# Working along a strand edge: a minibinder for an actinomycete kinase

The target is 4-diphosphocytidyl-2-C-methyl-D-erythritol kinase from Actinomycetes, and the binder has 74 residues.

Target: MILPAPTVHVRAPGKINLFFEVGALGADGYHDVASAYQAVSAYEDVWASASDDLTIEVTGSVDVAGVPLDARNLAVRAAQLVADEAGIDAGVHLRIVKGVPVAGGMGGGSADAAAALVACDALWGTGISPIRLRELAAELGADVPFALTGGTAIGLGRGDDLSPALARGRFDWVIVTSEDGLSTPAVFAALDAHRDDASLDIVPARRPMVDDAVLHALRAGDAHMLAASLRNDLQQAALALRPDLADLLETGRAAGALEGIVSGSGPTVAFLAAGPEAAIDLQIGLSAAGHVAHHVHGPVPGARVIHDD

Starting design: MEEEKEYTITMKISGSKFKQTFTADGHTFSADFDSATGELTMASEEEIEAAKASMDPEDAAVFQRFVDHVRSLP

The binder's first strand pairs with target strand Leu54–Gly60 through backbone hydrogen bonds from Tyr7, Ile9, Met11 and Ile13. Its second strand and second helix meet the adjoining target stretch, Val62–Ala71.

All structures and binding outcomes here are computed predictions, with nothing measured. Each step makes replacements in the template, the best design so far. Residues are the binder's unless marked as the target's.

## 1. E6A+I9Y+Q20K

Problem: Might E6A+I9Y+Q20K be expected to weaken binding?

Solution: Yes, poorer binding is expected. Glu6 rests on target Thr59 and Gly60, whereas Ala6 only grazes the glycine. Tyr9 adds contact with target Val64, and Lys20 keeps the hydrogen bond to target Leu69. The shortened side chain may contribute, but no replacement is isolated.

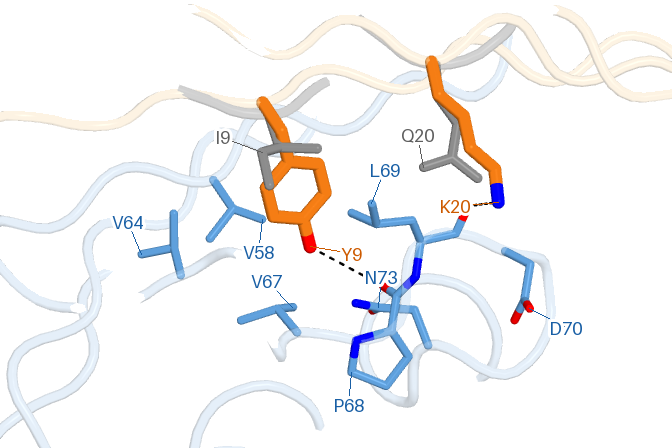
I9Y and Q20K near target Val58, Val64 and Leu69, with old side chains gray, new ones orange and target residues blue. Each close-up shows one of several predicted models, with close polar atoms joined by dashes; some don't hold up in repeat predictions, and the text doesn't count them.

## 2. E6H+T8Q+M11H

Problem: Does E6H+T8Q+M11H make a better or a worse binder?

Solution: A far worse one, by prediction, with no reliable placement on the target. In the template, Thr8 hydrogen-bonds to target Thr59, and Met11 lies against target Ile56, Leu69 and Asp70. Polar histidine may suit that largely greasy spot badly, though all three replacements are suspects.

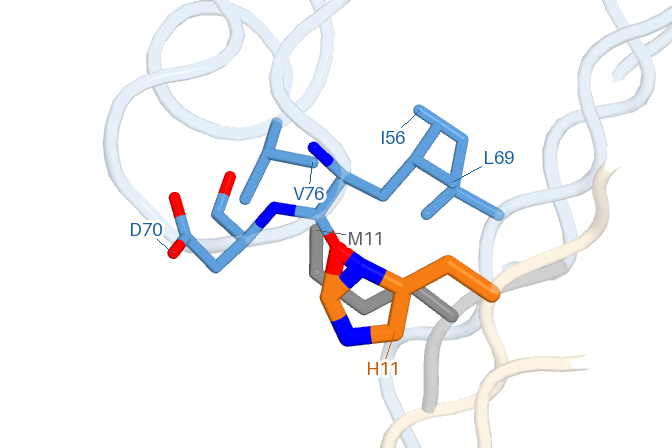
M11H with target Ile56, Leu69, Asp70 and Val76.

## 3. Y7T+T10I+I13M

Problem: A colleague thinks Y7T+T10I+I13M binds more poorly. Is that so?

Solution: The prediction agrees, by a wide margin, and no convincing complex emerges. Tyr7 covers target Ser61 and Val62, while Ile13 meets target Leu54 and Val76. Altering both ends of the paired strand may undermine its anchoring.

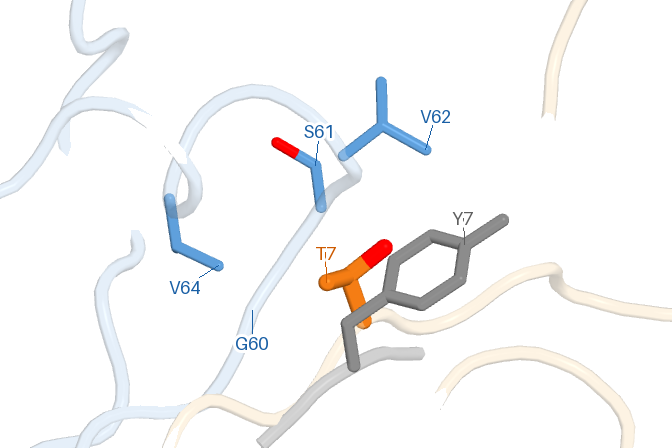
Y7T with target Gly60, Ser61, Val62 and Val64.

## 4. E4V+Y7L+E58I

Problem: Should we expect weaker binding from E4V+Y7L+E58I?

Solution: Yes, it is predicted to be weaker. Leu7 keeps its backbone bond but trades target Ser61 for Val64, while Val4 settles against that serine. Ile58 loses the glutamate's contact with target Val62, and Glu6 leaves target Thr59. Added hydrophobicity brings no net benefit here.

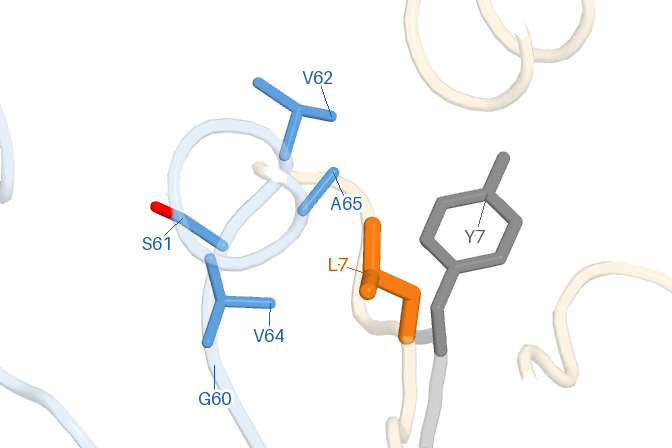
Y7L with target Gly60, Ser61, Val62 and Val64.

## 5. M11I

Problem: Is the binder better or worse with M11I?

Solution: Far better in the prediction, and this becomes the template. Ile11 retains the backbone bond to target Ile56, but its packing narrows to target Leu69. Elsewhere, Ile9 reaches target Val64, Phe66 meets target Leu69, and His69 bonds to the backbone of target Ala65, while a few other contacts lapse. Isoleucine is stiffer than methionine and favors strands, so it plausibly seats the whole interface better.

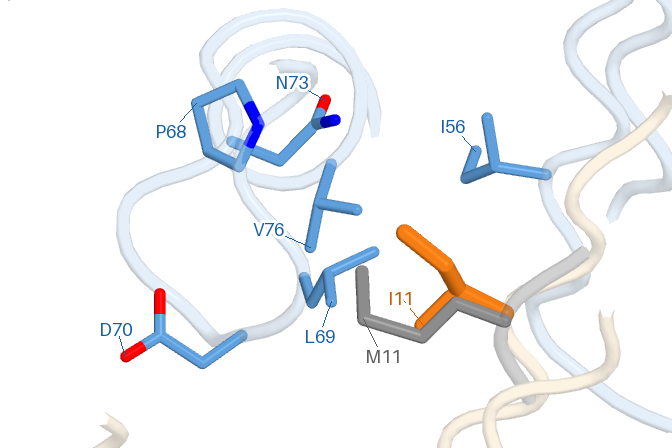
M11I with target Ile56, Leu69 and Asp70.

## 6. T10P+I11A+H69Y

Problem: Is it true that T10P+I11A+H69Y binds less well than the template?

Solution: Yes, modelled binding is much poorer. None of the three new residues holds a steady contact, and Tyr7, Phe18 and Gln20 lose interactions too. Proline can disrupt a strand and alanine removes bulk beside target Leu69, but their effects cannot be separated from the tyrosine's.

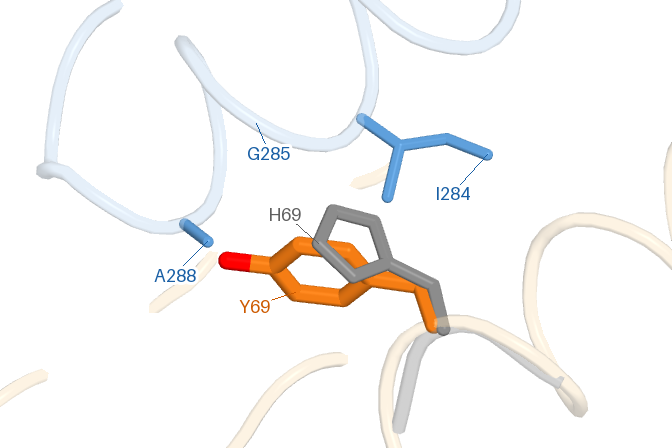
H69Y, with the old binder laid onto the new pose, near target Ile284, Gly285 and Ala288.

## 7. E6T+I11F+R71E

Problem: Might E6T+I11F+R71E lower affinity?

Solution: Yes, a large drop is expected, and the binder finds no dependable position. In the template, Glu6 touches target Thr59 and Arg71 has no lasting contact. A phenyl ring may crowd Ile11's place beside target Leu69, though this is not tested alone.

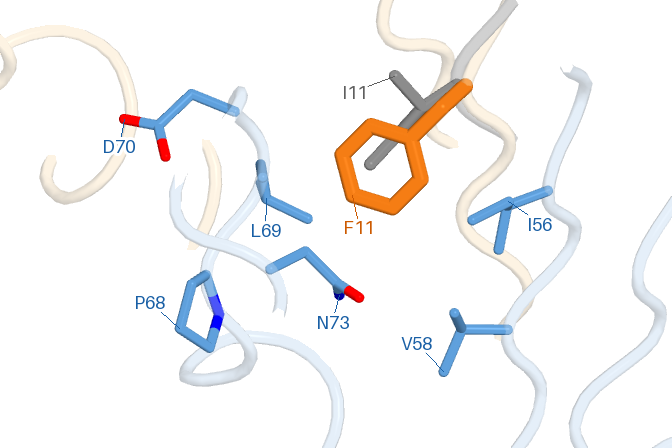
I11F with target Ile56, Val58 and Leu69.

## 8. Y7D+R65A+H69S

Problem: Does Y7D+R65A+H69S help or hurt?

Solution: It is predicted to hurt badly, leaving the binding mode uncertain. The replacements remove Tyr7's ring and two helix side chains: Arg65, which bonds to the backbone of target Val62, and His69, which bonds to that of target Ala65. Strand and helix may both lose their hold.

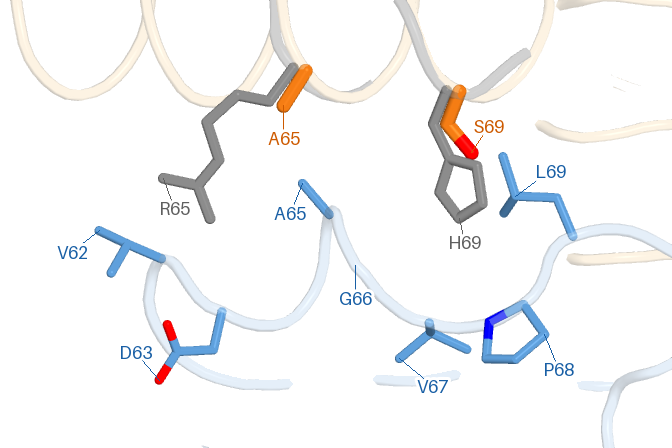
H69S and R65A, laid onto the earlier design's pose, with target Val62, Ala65, Gly66 and Leu69.

## 9. E2N+E6L+H69N

Problem: Suppose a colleague expects poorer binding from E2N+E6L+H69N. Does the prediction agree?

Solution: No, it indicates stronger binding, and this becomes the template. Asn69 keeps histidine's bond to the backbone of target Ala65 and adds one to target Val67, a job well suited to an amide. Leu6 covers target Gly60 as well as Thr59, and Leu73 gains target Leu69. Asn2 stays out of the interface, so the other two replacements are the likelier contributors.

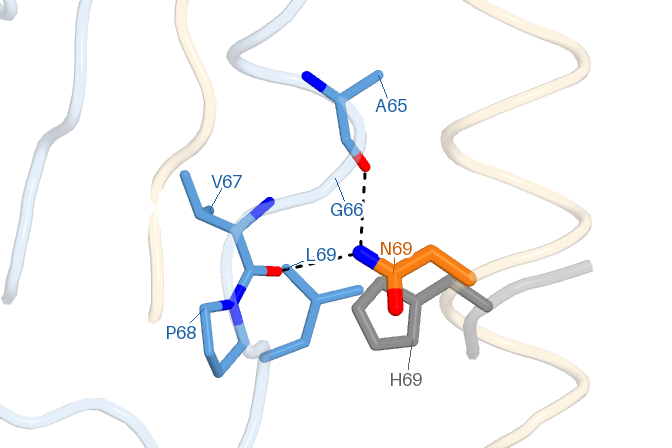
H69N with target Ala65, Gly66, Val67 and Leu69.

## 10. L6P

Problem: Would L6P be expected to bind more poorly?

Solution: Yes, far more poorly, with no trustworthy complex predicted. Leu6 lies on target Thr59 and Gly60, just before the paired strand. Proline has less reach and restricts the backbone, which may spoil the entry into that strand.

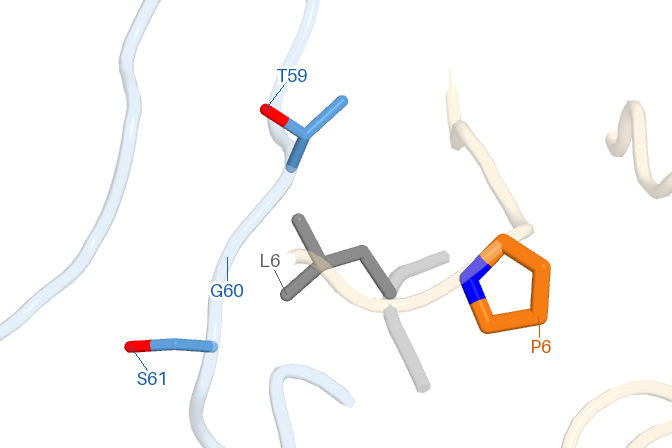
L6P with target Thr59, Gly60 and Ser61.

## 11. I11V

Problem: Does I11V give a better or a worse binder?

Solution: A much worse one, as computed. Val11 keeps the backbone bond and touches target Ile56 and Leu69, yet Asn69, Val70 and Leu73 all lose that leucine. Valine also favors strands, so isoleucine's extra carbon seems important, perhaps for positioning the target loop against the helix.

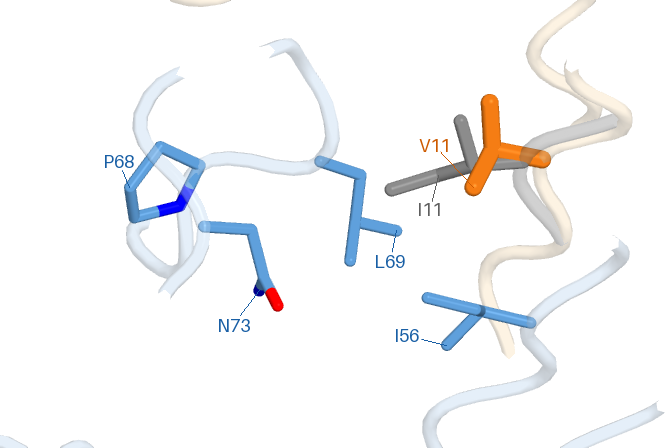
I11V with target Ile56, Pro68, Leu69 and Asn73.

## 12. I11S

Problem: Is it fair to think that I11S weakens binding?

Solution: Yes, the predicted loss is large. Ser11 adds a hydrogen bond to the backbone of target Leu69, but Gln20 and Phe66 both lose hold of that residue. A new polar bond apparently cannot replace a well-fitted hydrophobic side chain.

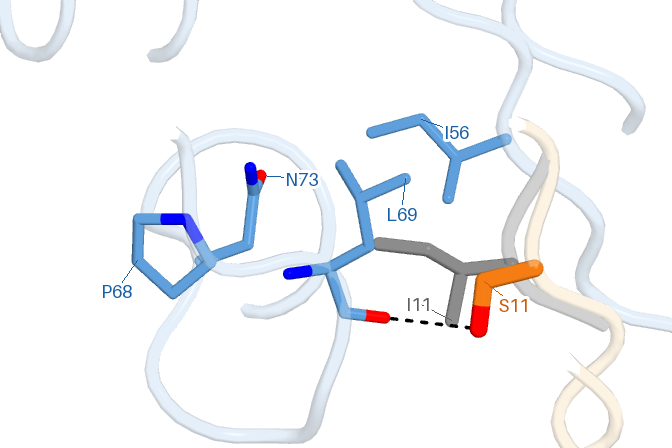
I11S with target Ile56, Pro68, Leu69 and Asn73.

## 13. T10I+F33Y+R65K

Problem: Might T10I+F33Y+R65K bind more poorly?

Solution: No, predicted binding is similar, and the template stays. Ile10 rests on target Glu57, which threonine only brushes, and Tyr33 skims target Asp70. Lys65 lacks arginine's backbone bond to target Val62. These changes may each matter little, or may cancel.

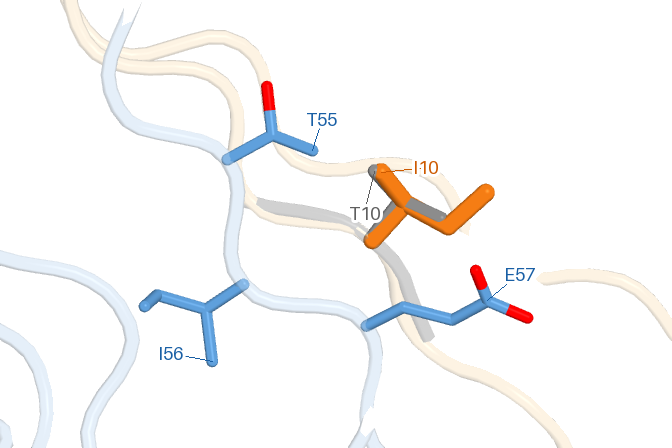
T10I with target Thr55, Ile56 and Glu57.

## 14. F66V

Problem: Better or worse with F66V?

Solution: Worse, by prediction. Phe66 reaches target Leu69, whereas the shorter valine touches target Ala65 instead, and Ile9 loses that alanine. The ring probably helps enclose the target leucine.

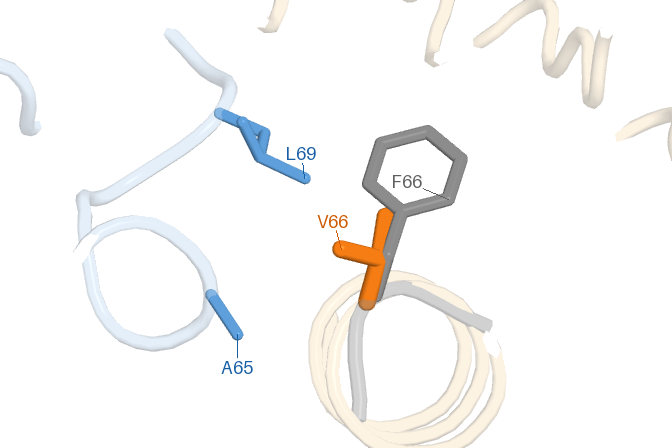
F66V with target Ala65 and Leu69.

## 15. I9V+I13V+E58Q

Problem: Would a colleague be justified in expecting poorer binding from I9V+I13V+E58Q?

Solution: No, modelled binding is comparable, and the template stays. Both valines preserve the strand pairing. Val9 gives up target Ala65, Val13 keeps target Leu54 and Val76, and Gln58 picks up target Val62. In this combination, the smaller side chains appear sufficient.

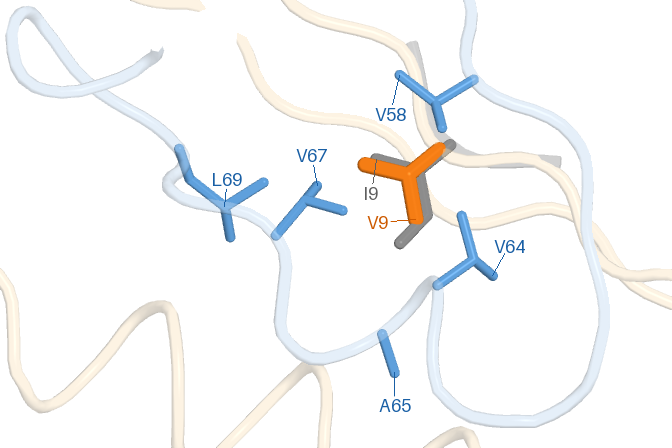
I9V with target Val58, Val64 and Ala65.

## 16. I9V

Problem: Might I9V alone reduce binding?

Solution: No, it should be similar, so the template keeps Ile9. Valine retains the backbone bond to target Val58 and the packing on target Val64. The lost contact with target Ala65 seems dispensable.

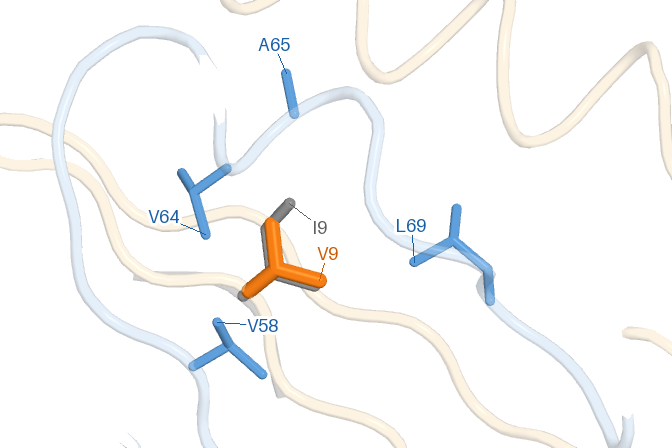
I9V with target Val58, Val64, Ala65 and Leu69.

## 17. Q20L

Problem: Does Q20L make the binder better or worse?

Solution: Neither; predicted binding stays comparable, and Gln20 is kept. Leucine cannot form glutamine's bond to the backbone of target Leu69, but still lies against that residue. Hydrophobic contact may compensate, or the bond may add little.

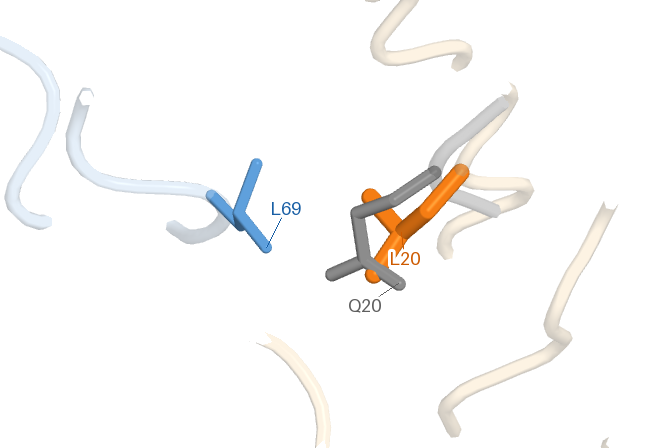
Q20L with target Leu69.

## What this target wants

The best design comes from step 9 and carries E2N+E6L+M11I+H69N. It is predicted to bind far better than the start, with a confidently modelled interface.

Final design: MNEEKLYTITIKISGSKFKQTFTADGHTFSADFDSATGELTMASEEEIEAAKASMDPEDAAVFQRFVDNVRSLP

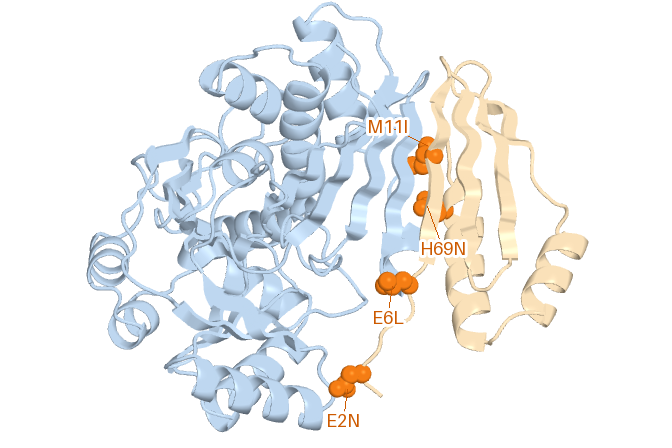
The whole final complex, with the target pale blue, the binder pale orange and side chains that differ from the start as orange spheres.

The predictions favor an unbroken strand paired with target Leu54–Gly60 through positions 7, 9, 11 and 13. Position 11 is demanding: isoleucine beats methionine, valine and serine. Position 9 accepts isoleucine or valine, as 13 appears to. Tyr7 is worth keeping, although it is only ever replaced alongside other residues. Thr8 adds a hydrogen bond to target Thr59, and Lys12 a salt bridge to target Asp53.

They also favor enclosing target Leu69 with Ile11, Phe66, Val70, Leu73 and either glutamine or leucine at 20. Asn69, bonding to the target backbone, and Leu6, covering target Thr59 and Gly60, are favored as a combination.

The changes to avoid, by these predictions, are proline at the strand's entrance, a smaller or polar residue at 11, and trading the ring at 66 for a short side chain.